A tyrosine sits on one of the helices of cytokinin riboside 5'-monophosphate phosphoribohydrolase from a Rhodospirillaceae bacterium, with charged residues nearby and a patch of small side chains alongside. That surface was the site for a 66-residue helical minibinder.

Target sequence: MTRPASICVFCGSSMGDNPAFRRLAYELGTMIAEADRRLIYGGGHVGLMGVVADAVLAGGGAVTGIIPGHLRRAEVEHTGVTDLIEVDDMFERKRLMVERSDAFVALPGGLGTIDEILDVITLAQLGQHSKPMVMLDAEGYWQPFRTLLEHTIACGYARAGIRDLYEIVTNLDGVLRVLGLKS

Starting binder: DEFDELFKEFGKKSPELQELLVKNKKELVEKFEKKGMTEESILSMFKNLAGDPEFFIKVLKKALSQ

The predicted pose of the binder on its target:
């Protein structure tokens, strides 16, 4: 596996109810900065998005935010990032995030995060990329997602091979291992 | 200033956090600015971390030790 130069993080635009997820988001951002990689993310300053971006910046790392014009207020655009790219819509946001990133990490999040994860997995299934998709399973948050995908396989709508298109890990060492950043 | 008002608010939940921030304000702001952060971004980061004061103290102590 080629060592990624840029890491895309998908995560919630809210803090959620569990302070452990905020801590994990900060630690992930610190890890990205310490590995000397660029963060690619949604460009907002709210929720876990803001925590990850701030942690990378606090570690001296580079951050690229990609935010649609119509979400600049709702997600409170992060004007302190290294680069903030405004795009026309969510389709361009997702396309550019995939195009600019060598690897993907998901933290807990809602529908937007799930949409982004599925977009990456679907594009990989279609042969559009072979980049790793890692989901950080904080306290079992992503287990329902695995259950849903296994159900689609069991019911004959998805191939068993989709299991190879994502990986769920339970800690940051797992993220480092999958992304080839462990030394 | 805006940091001072924010630190007072944090002290309502964690006097230890407030004390650490007040005592080390200049050094902390300088360290994060040297990393490329704006004052606005530093303020926002502090607000985001204040929801977990024990973890925030850990982050600050690590920054001060570097």
């Amino acid at each position: 596996m080629t060592r990624p130069a840029s890491i895309c993080v998908f995560c919630g635009s809210s803090m959620g109810d569990n302070p452990a997820f905020r801590r994990l988001a900060y630690e992930l951002g610190t890890m990205i900065a310490e590995a000397d990689r660029r963060l690619i993310y949604g460009g907002g300053h709210v929720g876990l998005m803001g925590v990850v971006a701030d942690a990378v910046l606090a570690g001296g790392g580079a951050v690229t935010g990609i935010i649609p014009g119509h979400l600049r207020r709702a997600e409170v655009e992060h004007t302190g990032v290294t680069d903030l790219i405004e795009v026309d819509d969510m389709f361009e946001r997702k396309r550019l995030m995939v195009e600019r990133s060598d690897a993907f990490v998901a933290l807990p999040g809602g529908l937007g995060t799930i949409d982004e994860i599925l977009d990456v997995i679907t594009l990989a299934q279609l042969g559009q990329h072979s980049k790793p998709m890692v989901m950080l399973d904080a306290e079992g948050y992503w287990q329902p997602f695995r259950t849903l995908l296994e159900h689609t396989i069991a019911c004959g709508y998805a191939r068993a091979g989709i299991r190879d298109l994502y990986e769920i890990v339970t800690n940051l060492d797992g993220v480092l291992r999958v992304l080839g950043l462990k030394s | 200033d805006e940091f001072d008002e924010l630190f007072k608010e944090f002290g309502k939940k964690s006097p230890e956090l407030q004390e650490l921030l007040v005592k080390n304000k200049k050094e902390l702001v300088e360290k994060f600015e040297k990393k490329g952060m704006t004052e606005e971004s530093i303020l926002s980061m502090f607000k985001n971390l204040a929801g977990d004061p024990e973890f925030f103290i850990k982050v600050l102590k690590k920054a001060l030790s570097q």

The tyrosine is the target's Y26, and at the start the binder's M45, L49, F55 and V59 all rested against it. Binder D52 and K62 formed salt bridges with target R23 and E34, while the binder's second helix lay over target A58. Each variant was built on the current lead and compared with it. All structures and binding effects here were computed, not measured, and may be mistaken.

## Variant 1: L49Y

Binder L49, on the third helix, packed against target Y26. Replacing it with tyrosine brought a large predicted loss, and the starting design stayed in front. The variant had no reliable modelled pose, so one can only suspect that the ring was too bulky.

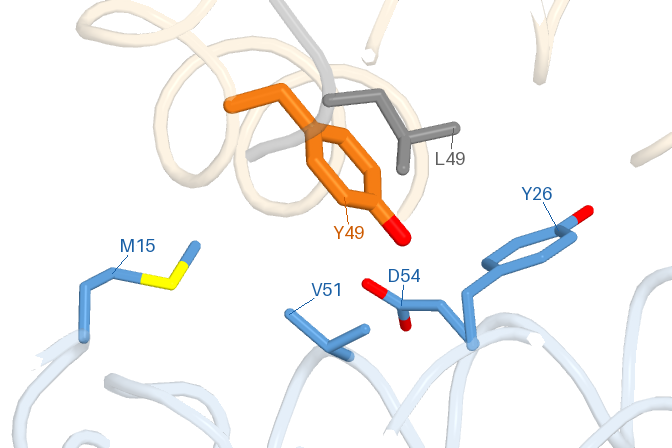
L49Y near target M15, Y26, V51 and D54, with the old side chain in gray, the new one in orange and target residues in blue. Dashes in these pictures mark polar contacts in a single prediction; the text goes by what most predictions agree on, which may be fewer bonds.

## Variant 2: S41T

Binder S41, also on the third helix, only grazed target H45, D54, H78 and G80. With threonine there, computed binding went up, and this became the current lead. T41 settled against target H78, probably helped by its extra methyl group. Elsewhere, binder K35 and S44 stopped packing on target A58 and H45, respectively.

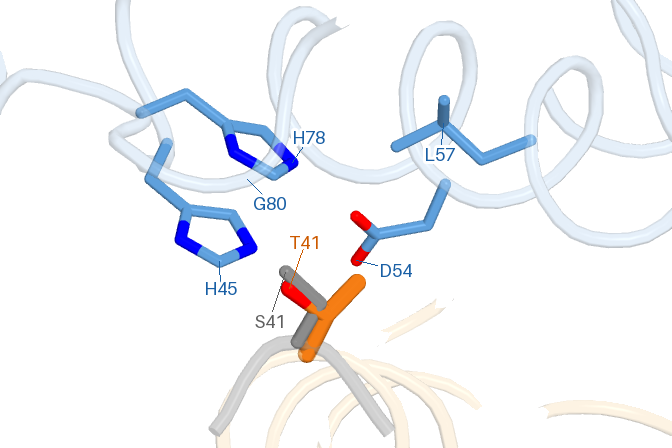
S41T beside target H45, D54, L57, H78 and G80.

## Variant 3: F32Y and S44Q

Binder F32 lay on target A58, and binder S44 hydrogen-bonded to target H45. The two changes together were predicted to be beneficial and were carried forward alongside T41. Y32 kept the contact with A58, Q44 packed against H45 in place of the hydrogen bond, and binder M45 left target Y26. A longer side chain may suit the histidine ring, but neither change was tested alone.

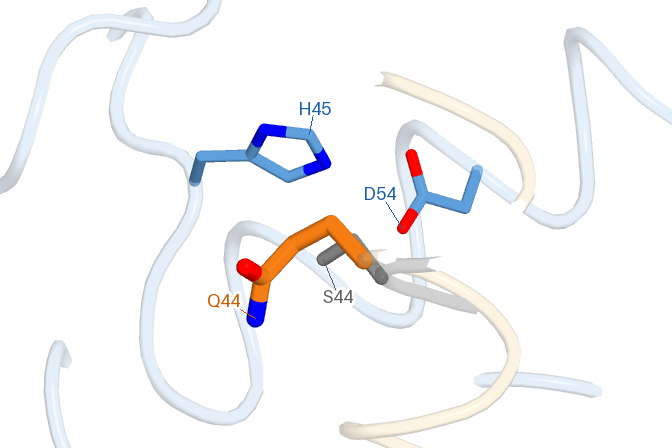
S44Q with target H45 and D54.

## Variant 4: K8A and L49Y

This variant paired tyrosine at binder L49, still against target Y26, with alanine at K8, a first-helix residue without lasting target contact. Predicted affinity decreased sharply, and both changes were dropped. A8 stayed out of the interface, while Y49 touched target Y26 and V51 and hydrogen-bonded to the backbone of V51 and A55. Since tyrosine had also fared badly alone, it was the likelier cause.

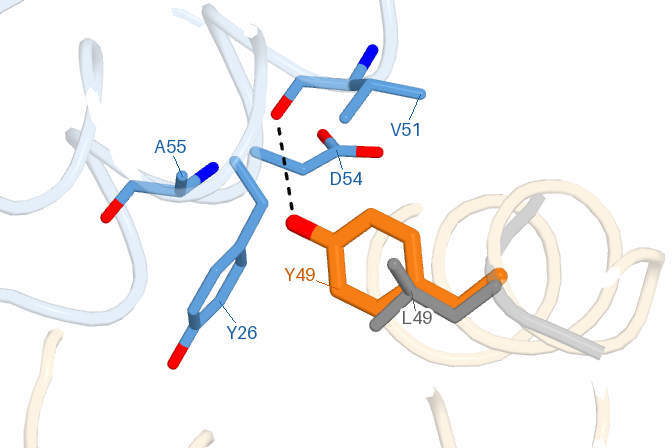
L49Y from variant 4, among target Y26, V51, D54 and A55.

## Variant 5: V22T and L49Y

Here the same change at the leucine facing target Y26 came with threonine at binder V22, a second-helix residue with no regular hold on the target. The pair was expected to hurt considerably, leaving the lead unchanged. T22 gained no contact, and Y49 sat as in the previous variant, again pointing to the tyrosine.

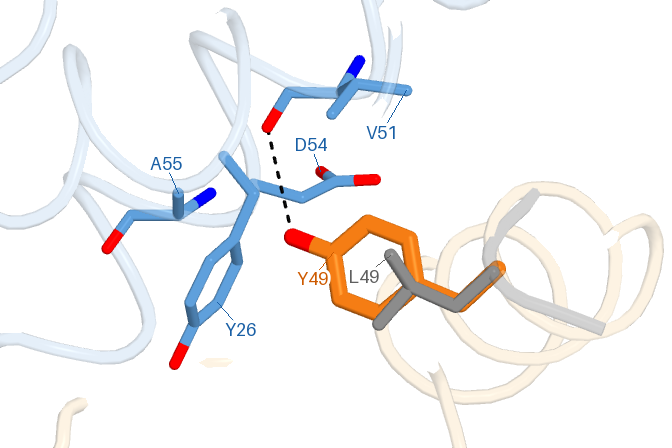
L49Y from variant 5, with target Y26, V51, D54 and A55.

## Variant 6: A50V and F55N

Binder A50 just brushed target R22, whereas F55, on the fourth helix, spread across target R23, Y26 and E27. Computed binding fell a long way, and the variant was set aside. The binder shifted, V50 found no stable partner, and N55 retained only Y26. A small polar amide probably could not replace the ring's broad face, although the valine may have contributed.

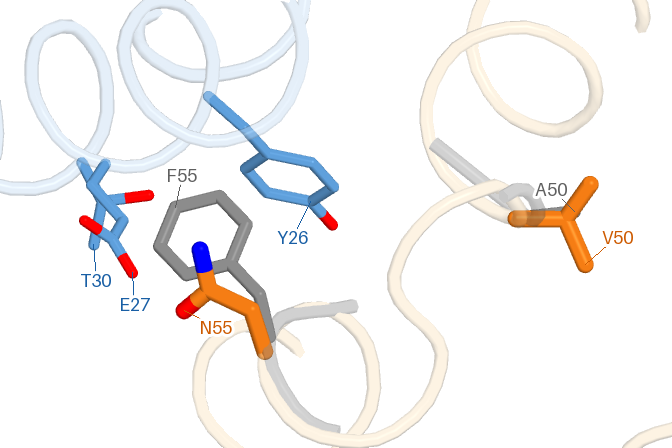
F55N and A50V near target Y26, E27 and T30, with the old binder laid onto the new pose.

## Variant 7: V59Y and K62L

Both changes were on the binder's fourth helix, where V59 touched target Y26 and K62 paired with target E34. They were predicted to be strongly deleterious and were not kept. No trustworthy pose emerged. Crowding by the tyrosine was plausible, but its effect could not be separated from the leucine's.

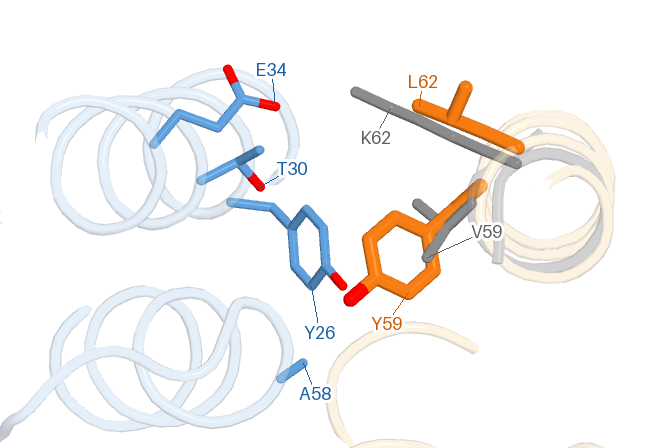
V59Y and K62L laid onto the earlier design's pose, by target Y26, T30, E34 and A58.

## Variant 8: L49Y

Binder L49, the neighbour of target Y26, became tyrosine with no other change to the current lead. The result was a large predicted loss, so leucine stayed. Y49 again reached target Y26 and V51 and hydrogen-bonded to the backbone of V51 and A55. Those contacts did not explain the loss, though fitting a rigid ring and its hydroxyl here may have cost more than they returned.

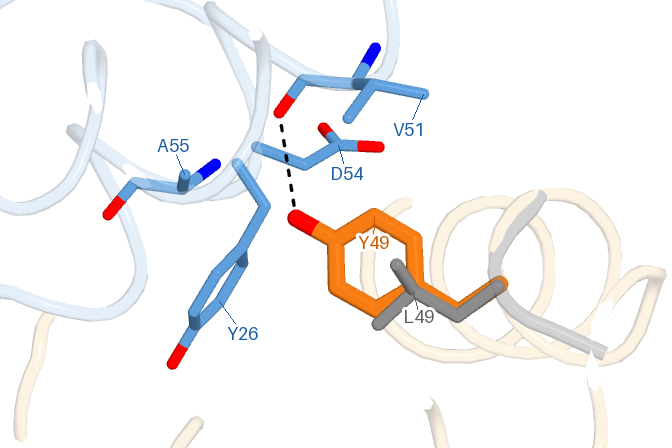
L49Y from variant 8, next to target Y26, V51, D54 and A55.

## Variant 9: Y32K and N48Y

Binder Y32 covered target A58, and N48, on the third helix, touched target M15. Predicted affinity dropped steeply, and the lead held. The complex could not be modelled with confidence. Losing the ring over A58 or squeezing a new one in at position 48 could each have been responsible.

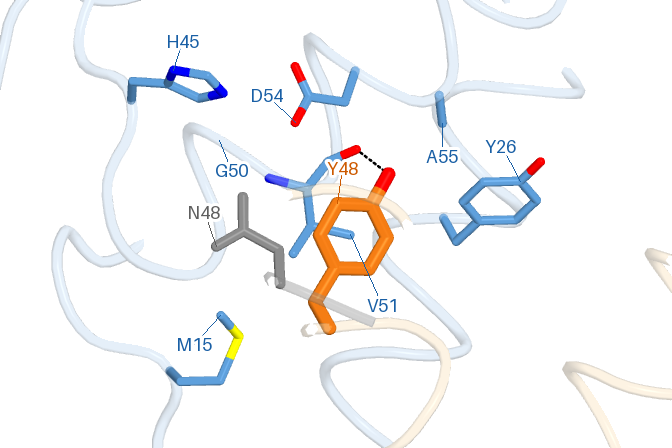
N48Y amid target M15, Y26, H45, G50, V51, D54 and A55.

## Variant 10: F55D and K62Y

These changes replaced binder F55, lying across target R23, Y26 and E27, and K62, the partner of target E34. Computed binding went far down, and neither was adopted. There was no dependable pose to inspect. Aspartate would remove the aromatic surface and bring negative charge near E27, a possible cause, though Y62 may also have mattered.

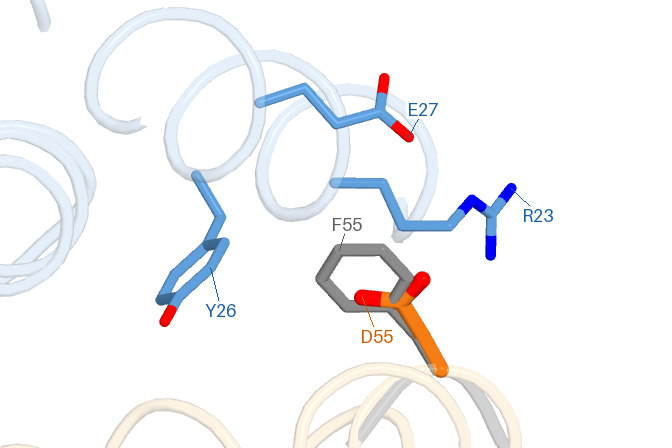
F55D laid onto the earlier design's pose, opposite target R23, Y26 and E27.

## Variant 11: Q44K and K62I

Binder Q44 rested on target H45, and K62 still made its salt bridge with target E34. This combination gave a large predicted gain and became the current lead.

K44 stayed on H45, while I62 packed against target A33, E34 and G59. The binder also shifted: its Y32 and K35 hydrogen-bonded to the backbone of target A58 and G60, respectively, and its M45 met target L57. Binder V59, no longer on Y26, lay against target T30, A55 and A58. Isoleucine may have fitted the small A33 and G59 closely enough to outweigh the lost salt bridge. Still, the credit belonged to the pair, and leucine and tyrosine at 62 had lost in other company.

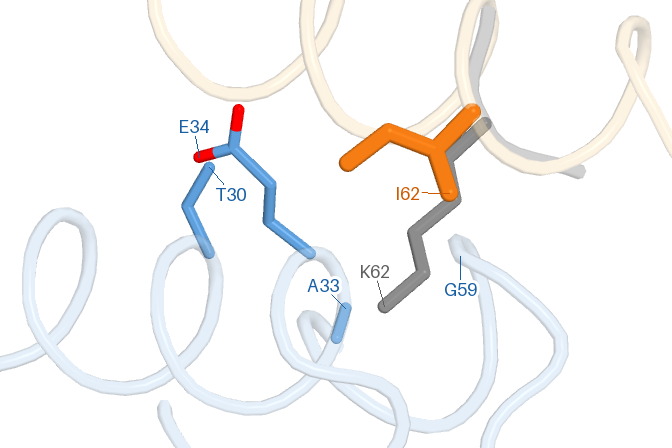
K62I with target T30, A33, E34 and G59, the old binder laid onto the new pose.

## Variant 12: K35V and V59L

Binder K35 hydrogen-bonded to the backbone of target G60, and V59 nestled among target T30, A55 and A58. The changes were expected to hurt badly and were discarded. The pose became uncertain. Valine cannot make lysine's side-chain hydrogen bond, and leucine may have overfilled a snug spot, so either could have been at fault.

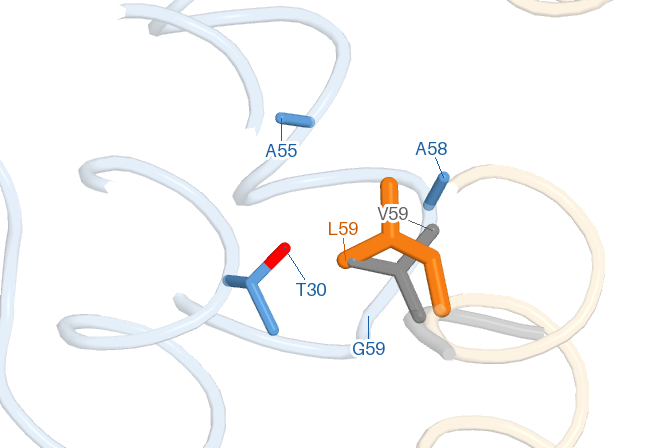
V59L facing target T30, A55, A58 and G59.

## Variant 13: K58Y

Binder K58, on the fourth helix, leaned on target T30. Tyrosine there was predicted to be highly deleterious, so lysine remained. Y58 packed on target R23 and hydrogen-bonded to E27, but the binder moved, losing the backbone hydrogen bonds from Y32 and K35 and the contact between its M45 and target L57. The new local contacts seemingly came at the expense of a better overall fit.

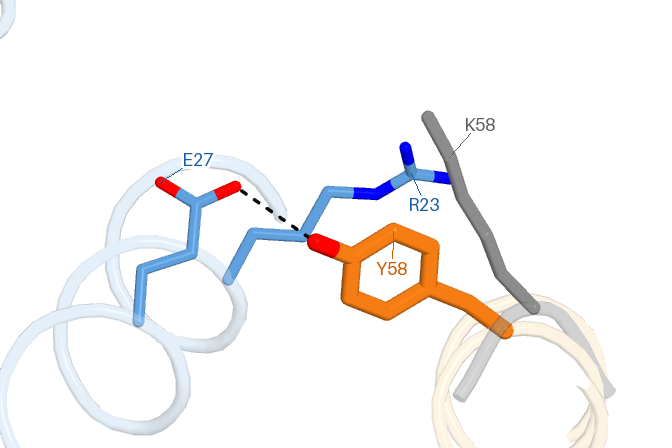
K58Y with target R23 and E27, the old binder laid onto the new pose.

## Variant 14: K44N and A63K

Binder K44 touched target H45, and A63, late in the fourth helix, sat against target G59. Predicted affinity decreased greatly, and the lead was retained. N44 still reached H45, and K63 hydrogen-bonded to the backbone of target A58. However, the pose shifted, and the same contacts from binder Y32, K35 and M45 vanished. A lysine may have been too long for alanine's place, though N44 could share the blame.

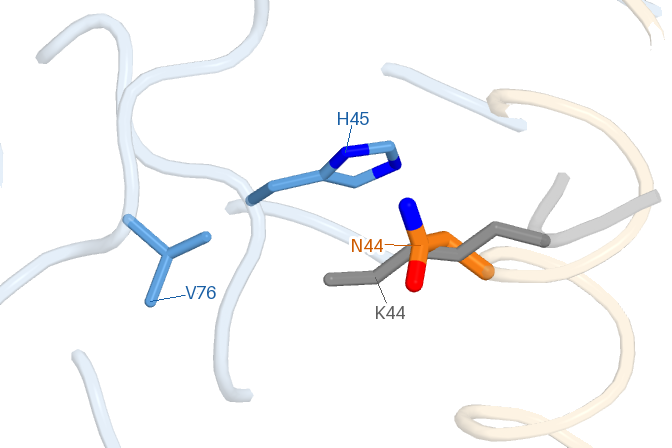
K44N near target H45 and V76.

## Variant 15: K44Y and F55Y

Tyrosines replaced binder K44, on target H45, and F55, which by then spanned target R23, Y26, E27 and T30. A large predicted loss followed, and both were rejected. Each kept the old contacts, and Y55 added a hydrogen bond to E27, so the contacts offered no explanation.

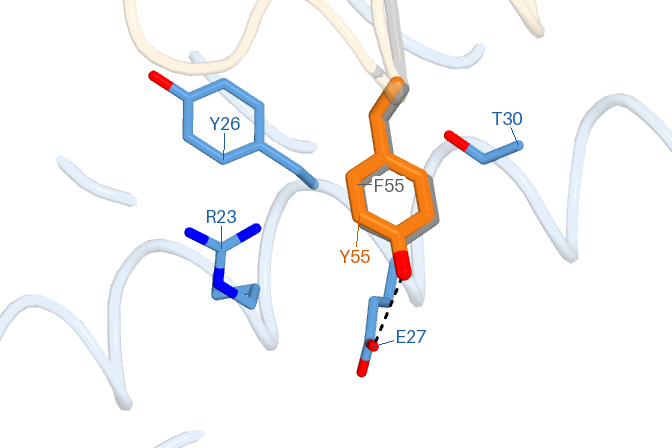
F55Y against target R23, Y26, E27 and T30.

## The resulting design

The best design was variant 11, carrying F32Y, S41T, S44K and K62I. Its computed binding was far above that of the start, with a confidently modelled interface.

Final binder: DEFDELFKEFGKKSPELQELLVKNKKELVEKYEKKGMTEETILKMFKNLAGDPEFFIKVLKIALSQ

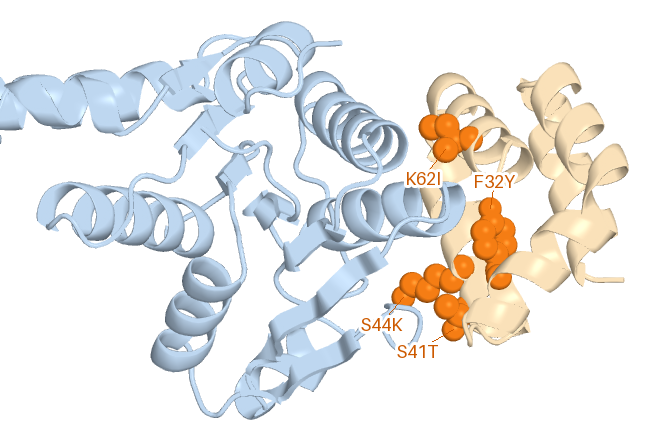
The final complex, with the target in pale blue, the binder in pale orange and side chains that differ from the start as orange spheres.

## What the target wants

The predictions favored a nonpolar core on the binder: phenylalanine at 55 across target R23, Y26, E27 and T30, leucine at 49 on D54 and A55, and methionine at 45 on D54, L57 and A58. Compact side chains suited the target's small residues, with binder V59 against T30, A55 and A58, I62 against A33 and G59, and A63 against G59.

Around that core, the favored design used binder Y32 and K35 to hydrogen-bond to the target backbone at A58 and G60, and N48 to hydrogen-bond to target D54. Acidic D52 and E54 paired with target R23, while K44 and K58 lay on target H45 and T30. Threonine was preferred to serine at binder position 41.

The clearest things to avoid were tyrosines at binder positions 49 and 58, each a large predicted loss on its own even when it made new hydrogen bonds. Replacing F55, enlarging V59 or A63, and removing Y32 or K35 also looked unfavorable, although each was tried only alongside another change.